How can a binder grip a surface crowded with carboxylates, which are costly to take out of water? This site on a thiol peroxidase from Mycoplasmatota posed that problem, with glutamates surrounding a few nonpolar side chains on two helices and their neighbouring loops.

Target sequence: MKKLLFGEREVTSNGDEVKLGTVINLRGVKAGTFDESKPVLKNDYTVFTTLPSIDTRVCDLQILRLAEISKEYAEFNYVSFSLDLPTALASYLTEHQVGEIQMFSDYLDKKVSKETNLLVNELQLMNRSVFILDKDNKVVYKQINKQIRENIDFERLVEAMEKISK

Starting nanobody sequence: DVQLVESGGGLVQAGGSLRLSCAASGFTISDYRNYWGRQAPGKGREWVSGIFAGLSFAAYASSVKGRFTISRDNAKNTLYLQMNNLKPEDTALYYCARAVRIGGRLEFYWGQGTQVTVSS

Backbone model:
Amino acid sequence: MKKLLFGEREVTSNGDEVKLGTVINLRGVKAGTFDESKPVLKNDYTVFTTLPSIDTRVCDLQILRLAEISKEYAEFNYVSFSLDLPTALASYLTEHQVGEIQMFSDYLDKKVSKETNLLVNELQLMNRSVFILDKDNKVVYKQINKQIRENIDFERLVEAMEKISK
Amino acid sequence: DVQLVESGGGLVQAGGSLRLSCAASGFTISDYRNYWGRQAPGKGREWVSGIFAGLSFAAYASSVKGRFTISRDNAKNTLYLQMNNLKPEDTALYYCARAVRIGGRLEFYWGQGTQVTVSS
Repeated sequence: MKKLLFGEREVTSNGDEVKLGTVINLRGVKAGTFDESKPVLKNDYTVFTTLPSIDTRVCDLQILRLAEISKEYAEFNYVSFSLDLPTALASYLTEHQVGEIQMFSDYLDKKVSKETNLLVNELQLMNRSVFILDKDNKVVYKQINKQIRENIDFERLVEAMEKISK
Repeated sequence: DVQLVESGGGLVQAGGSLRLSCAASGFTISDYRNYWGRQAPGKGREWVSGIFAGLSFAAYASSVKGRFTISRDNAKNTLYLQMNNLKPEDTALYYCARAVRIGGRLEFYWGQGTQVTVSS
């Protein structure tokens, strides 16, 4: 288990950080739907991001920045996971421009949260993170927050994407 | 014809500053993704910085963040790289690029480069 911070509160993840080369099985309930499905992956690389709750300012900024990136770097797939209800994600989509991001809920069985060790035990929310996955869904880049409330470093993400899209 | 011509390179002592320019012709620089890259002796090309039509922020390699600043002057159709607190490891041939998406692929047009040499 890995120690994390939520503001000043100490919390724990459900396991150690996944390593580079780990295969992630992306499956959840797409915003506004009822059944589990897989994201549509039409490009070789995937930007996979996670967040605690879509209705917070830090999560809103995360989606805003990633939406901008998705339009600029159309050669990647973009997938967002959280434990928000699919109906909450659907409402978010009606109010916000999300670019090319496919938004999924892990609420049913928390499978992705548990398998990636991104489940925050005390809160039952996902930690904040971003990954780049290759065509086999293997992790080739990871940024996993120690302080859940901190923003994703999007300049480091863009740097990683530039190295891949060369 | 599309052309990118770099200038402003030279010899500078460590801790010094230089401003590189990249004059673009044959296209409007603000409509495209623009890069600075560099190639140190005996090494491959390294992405340094990018400025984008669609992003609200410029992006930098971690090795130059806080020291280098990319900018554009649309009236002059020119890309700039302000390089501060230069280090010997910044010694390289610096070149600018235009990136264009064609058929779902990102294609690059590179300039000839300008040499920057940082003495210790």

All structures and binding effects described here were predicted by computation, and none was measured. Residues are numbered sequentially along each chain, not by an antibody scheme.

At the start, the binder's CDR2 loop lay across target Glu68, Ile69, Glu72 and Tyr73, while its framework met the helix bearing Glu155, Val158, Glu159 and Glu162. CDR1 reached both helices, and CDR3 reached target Ala74 and Glu75. Each variant was made from, and compared with, the best binder so far, called the reference.

The first variant combined Leu55 to Gly in CDR2 with Gly104 to Arg in CDR3. Leu55 had rested on target Glu68, Ile69 and Glu72, while Gly104 had grazed Glu75. The pair seemed to enhance predicted affinity and was carried forward. Neither new residue held a steady contact, but binder Phe52 now reached target Glu68 and Ile69, and the backbone of binder Ala53 hydrogen-bonded to target Glu72. Binder Arg33 lost its salt bridge to target Glu72, and binder Tyr35 left target Glu162. Removing the leucine may have let CDR2 settle closer, although neither replacement was tested alone.

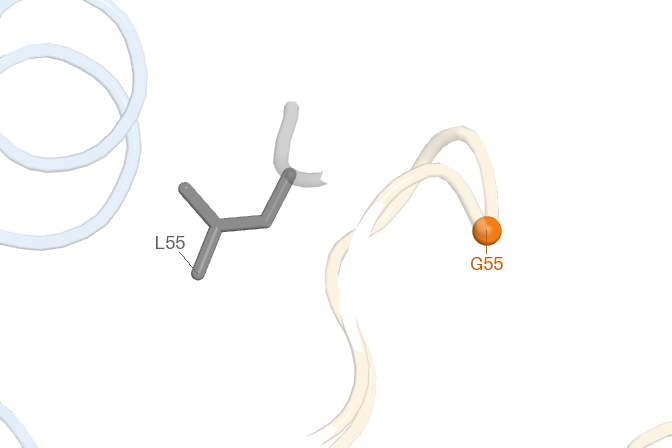
Leu55 to Gly, with the old binder laid onto the new pose, the old side chain gray and the new orange; target residues, blue in close-ups, are too distant to appear here. These views use one predicted model apiece and draw its polar contacts as dashes; the text follows the consensus of the predictions, so the two can differ.

Phe52 to Ala removed the CDR2 ring that lay against target Glu68, Ile69, Glu72 and Tyr73. Under this replacement, computed affinity moved sharply downward. No reliable pose emerged, probably because a methyl group could not cover the same surface.

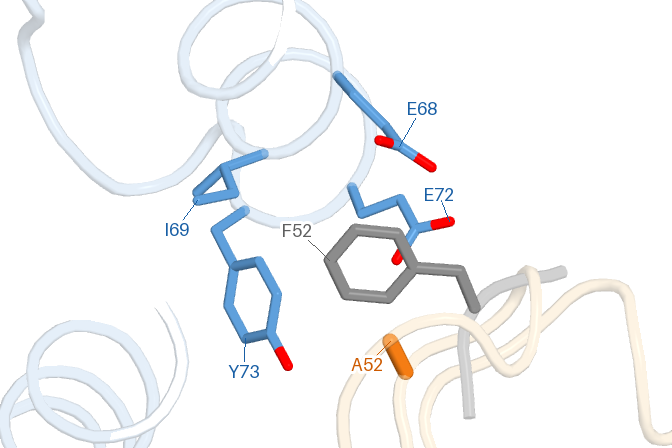
Phe52 to Ala, with target Glu68, Ile69, Glu72 and Tyr73.

Phe52 to Asp offered the same patch a carboxylate. The predicted verdict was strongly detrimental. The binder could not be placed with confidence, plausibly because lost packing was compounded by repulsion from target Glu68 and Glu72.

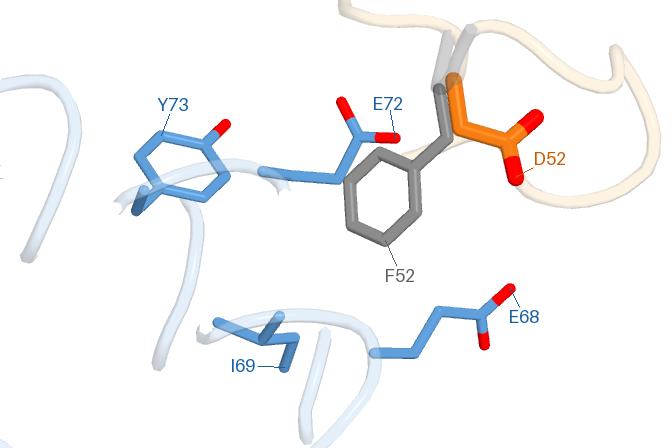
Phe52 to Asp on the earlier pose, with target Glu68, Ile69, Glu72 and Tyr73.

Phe52 to Met came together with Tyr35 to Phe in CDR1, where the tyrosine had leaned on target Lys166. This variant was expected to leave the binder about as able to bind, and the reference stood. Met52 covered target Glu68, Ile69 and Glu72 but not Tyr73, Phe35 had no lasting contact, and binder Ser56 lost its hydrogen bond to target Glu68. A long nonpolar chain could apparently stand in for the ring, at least in this pairing.

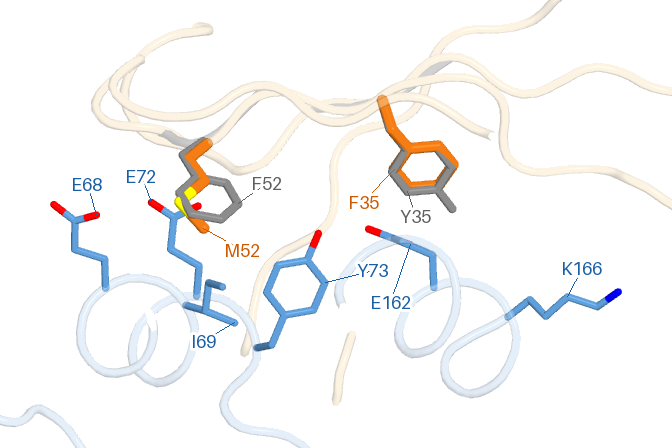
Phe52 to Met and Tyr35 to Phe, with target Glu68, Ile69, Glu72, Tyr73, Glu162 and Lys166.

Phe52 to Asn and Ala53 to Asn changed both the ring and its neighbour, whose backbone bonded to target Glu72. The result was a large loss of predicted affinity, with no dependable pose. A short polar amide at position 52 could account for this, but the two effects were not separated.

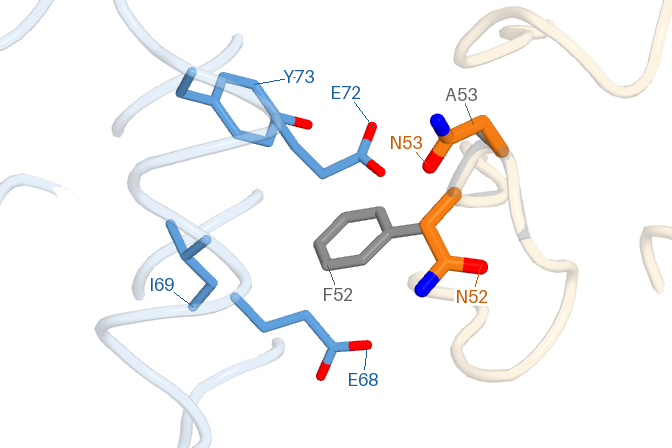
Phe52 to Asn and Ala53 to Asn on the earlier pose, with target Glu68, Ile69, Glu72 and Tyr73.

Ala58 to His enlarged a CDR2 residue that only brushed target Glu155. With it, the modelled complex seemed about as tightly bound, and alanine stayed. The backbone of binder Tyr60 gained a hydrogen bond to that glutamate, but histidine itself hardly touched it, suggesting a peripheral position.

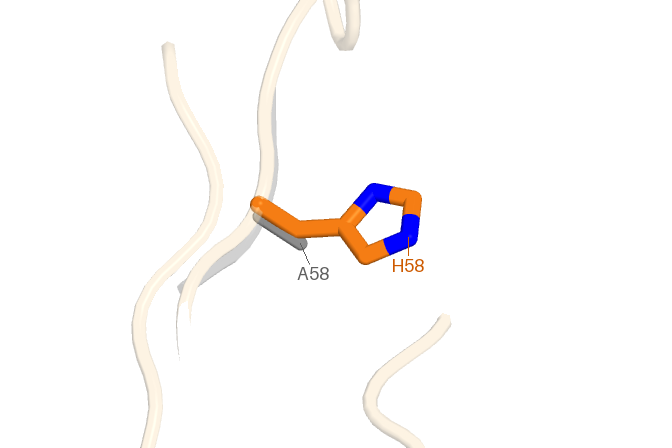
Ala58 to His, with no target residue near enough to draw.

Arg33 to Asn shortened a CDR1 side chain that formed salt bridges with target Glu75 and Glu162, bonded to the Glu72 backbone and lay on Tyr73. The replacement seemed to diminish predicted affinity greatly, and no convincing pose remained. Asparagine presumably lacked the reach and charge to link these acidic regions.

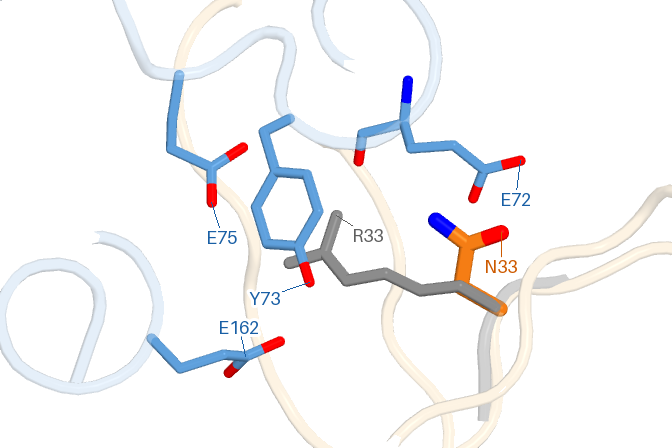
Arg33 to Asn on the earlier pose, with target Glu72, Tyr73, Glu75 and Glu162.

Arg105 to Lys altered a CDR3 residue with no persistent target contact. Computed affinity did not move appreciably, and arginine was retained. Lysine kept the charge and likewise found no partner, which probably explained the indifference.

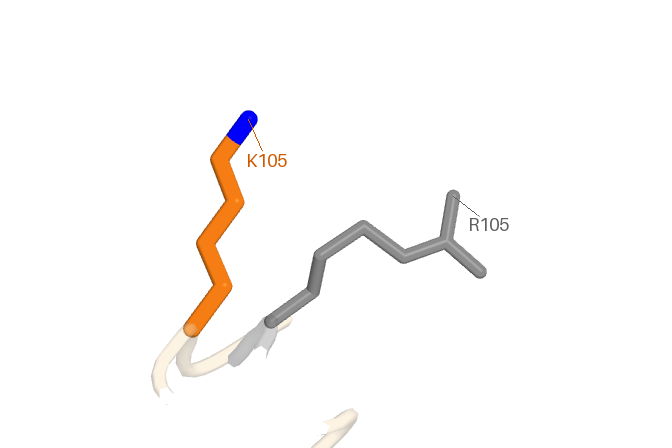
Arg105 to Lys, with no target residue near enough to draw.

Leu106 to Thr changed a CDR3 residue that rested against target Glu75. The predicted verdict was beneficial, and this variant became the reference. Thr106 hydrogen-bonded to that glutamate, and the backbone of binder Tyr60 gained a bond to target Glu155. A small polar residue likely suited the carboxylate better than a hydrocarbon chain did.

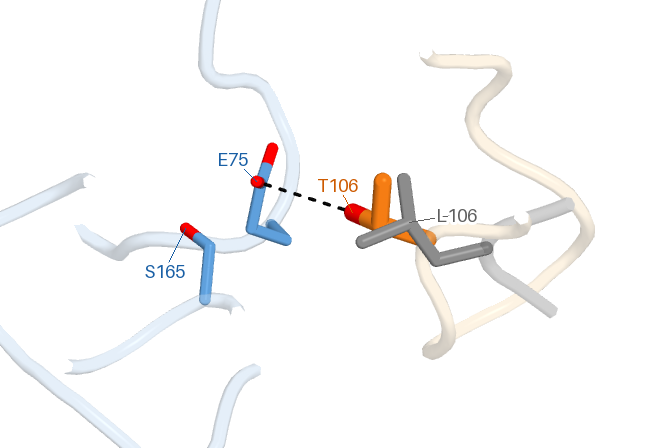
Leu106 to Thr, with target Glu75 and Ser165.

Ser56 to Phe put a ring where CDR2 lightly touched target Arg65 and Glu68. The variant was expected to leave the binder far less able to bind, and it had no trustworthy pose. There may have been too little room for a bulky nonpolar group beside these charged residues.

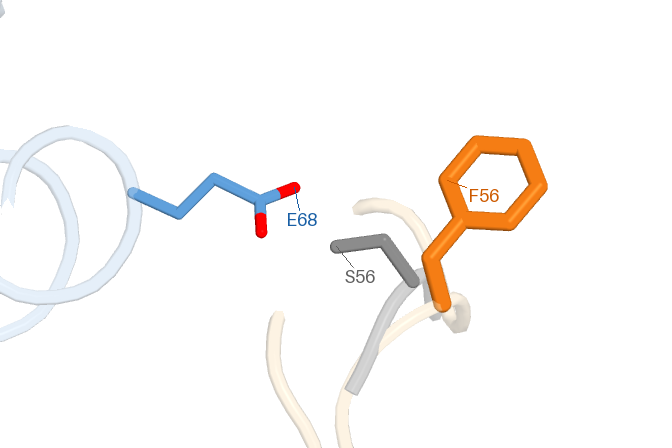
Ser56 to Phe on the earlier pose, with target Glu68.

Arg101 to Gln and Arg104 to Asp were made together in CDR3. Arg101 had bonded to target Asn43 and the Ala74 backbone while lying against Ala74 and Glu75. Binder Arg104 by now bonded to the backbone of target Lys42 and formed a salt bridge with Asp44. The pair brought a large loss of predicted affinity and left the pose uncertain. Removing two positive charges and adding a negative one may have been too much near an acidic surface.

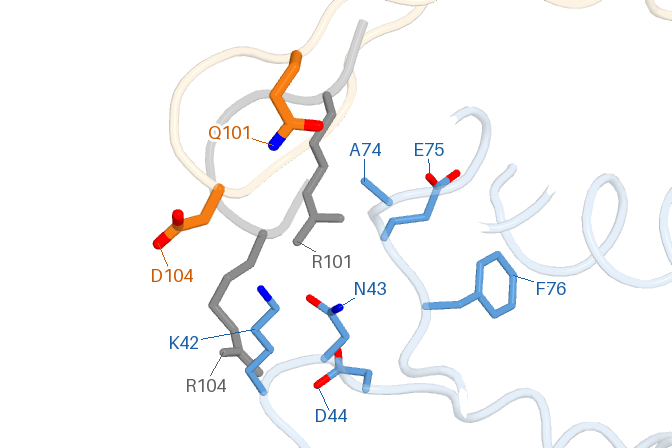
Arg101 to Gln and Arg104 to Asp on the earlier pose, with target Lys42, Asn43, Asp44, Ala74 and Glu75.

Arg33 to Asn was then repeated on the reference carrying Thr106. Here the arginine engaged target Glu162, Tyr73 and the Glu72 backbone, but not Glu75. With asparagine, the modelled complex seemed far more loosely bound and again lacked a reliable pose. The arginine's value therefore appeared to extend beyond its earlier bridge to target Glu75.

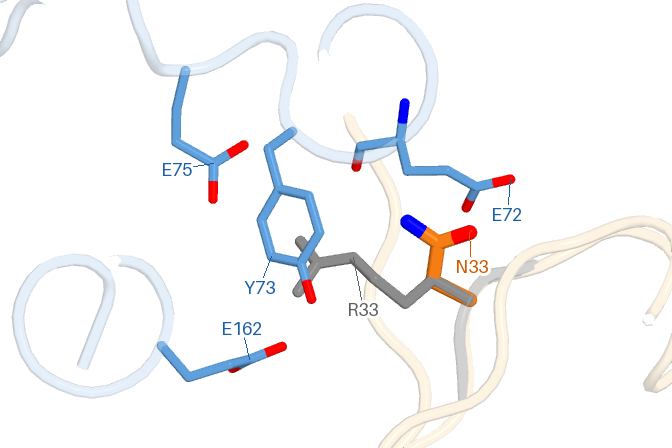
Arg33 to Asn on the earlier pose, with target Glu72, Tyr73, Glu75 and Glu162.

Arg104 to Asp, alone, reversed the charge facing target Lys42 and Asp44. It seemed to leave predicted affinity intact and was not adopted. Asp104 lost both interactions and merely skimmed target Glu75, so those contacts were probably worth little. The earlier double variant's loss thus pointed to Gln101 or to the combination.

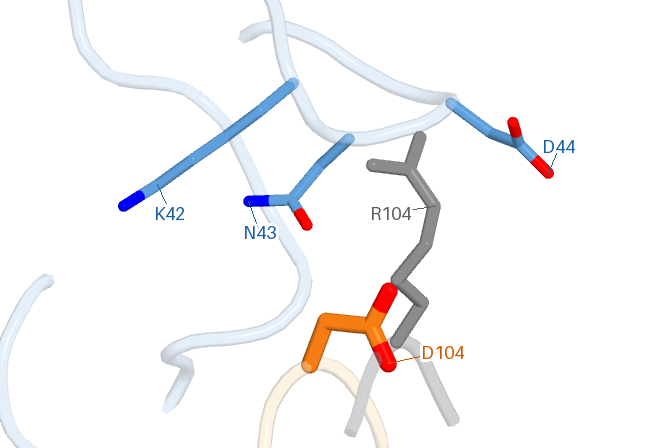
Arg104 to Asp, with target Lys42, Asn43 and Asp44.

Arg101 to Asn shortened the side chain spanning target Asn43, Ala74 and Glu75. Under this replacement, computed affinity moved upward, giving a new reference. Asn101 stayed against target Ala74 and hydrogen-bonded to the Lys71 backbone, while binder Arg104 took over the bond to target Asn43. Position 101 evidently did not need a charge, and a short amide may have fitted the backbone near the helix end better.

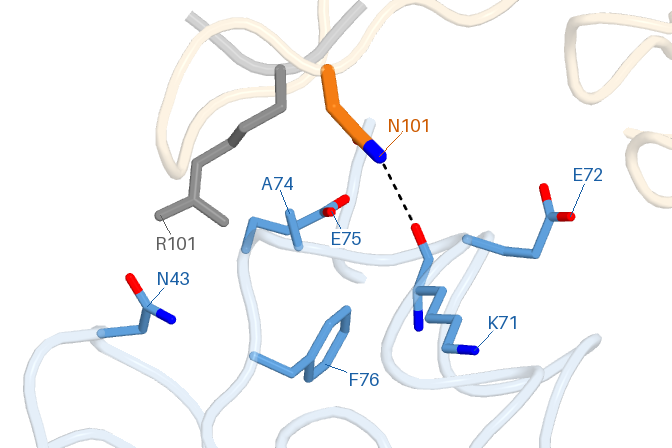
Arg101 to Asn, with target Asn43, Lys71, Glu72, Ala74 and Glu75.

Phe52 to Tyr added a hydroxyl to the ring covering target Glu68, Ile69, Glu72 and Tyr73. The prediction judged it strongly detrimental, and no secure pose was found. The ring's tip may have faced a snug nonpolar spot with neither space nor a partner for a hydroxyl.

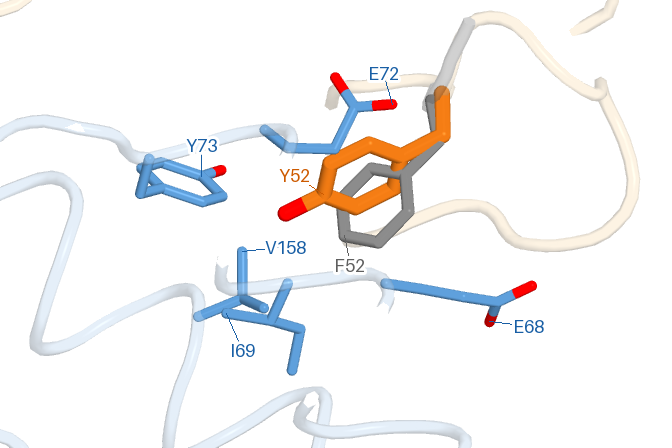
Phe52 to Tyr on the earlier pose, with target Glu68, Ile69, Glu72, Tyr73 and Val158.

Phe108 to Ala trimmed a CDR3 residue that had no stable contact with the target. The variant was expected to leave the binder better able to bind, and it became the reference. Ala108 made no steady contact either, so the contacts did not explain the gain.

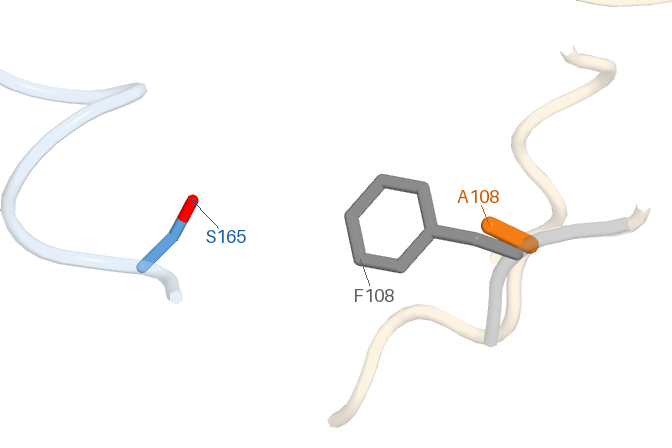
Phe108 to Ala, with target Ser165.

Phe52 to His set a smaller, polar ring on the patch formed by target Glu68, Ile69, Glu72 and Tyr73. It gave a large loss of predicted affinity. His52 kept the other contacts but missed target Tyr73. Hydrogen bonds also disappeared from binder Ser56, Tyr60 and Asn101 to target Glu68, Glu155 and Glu72, respectively. Since methionine had missed the same tyrosine without a clear penalty, polarity was the likelier cause.

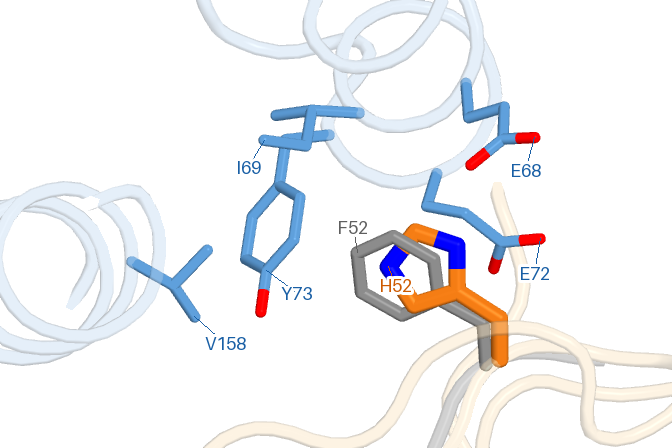
Phe52 to His, with target Glu68, Ile69, Glu72, Tyr73 and Val158.

The best design overall carried Leu55 to Gly, Arg101 to Asn, Gly104 to Arg, Leu106 to Thr and Phe108 to Ala. It was predicted to bind far better than the start, with a confidently modelled interface.

Final sequence: DVQLVESGGGLVQAGGSLRLSCAASGFTISDYRNYWGRQAPGKGREWVSGIFAGGSFAAYASSVKGRFTISRDNAKNTLYLQMNNLKPEDTALYYCARAVNIGRRTEAYWGQGTQVTVSS

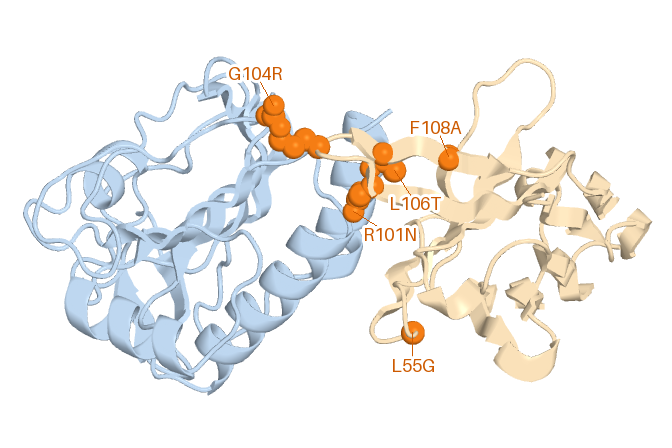
The final complex, with the target pale blue, the binder pale orange and side chains that differ from the start as orange spheres.

The predictions favored two anchors on the binder. One was a sizeable nonpolar residue at position 52, against target Ile69 and its neighbours: phenylalanine, or possibly methionine. The other was Arg33, long and positive enough to bridge target Glu72 and Glu162. Binder Trp47, Phe57, Ala59 and Lys65 supplied packing and a salt bridge along the second helix, but were never varied.

Around this core, the predictions favored short polar side chains in CDR3, with Asn101 bonding to the target backbone at Lys71 and Glu72, and Thr106 to target Glu75. They also favored binder Ala108 and the pairing of Gly55 with Arg104, although that arginine's charge appeared dispensable when changed alone. They disfavored small or polar residues at position 52, even tyrosine, as well as asparagine at 33, a bulky ring at 56, and Gln101 combined with Asp104.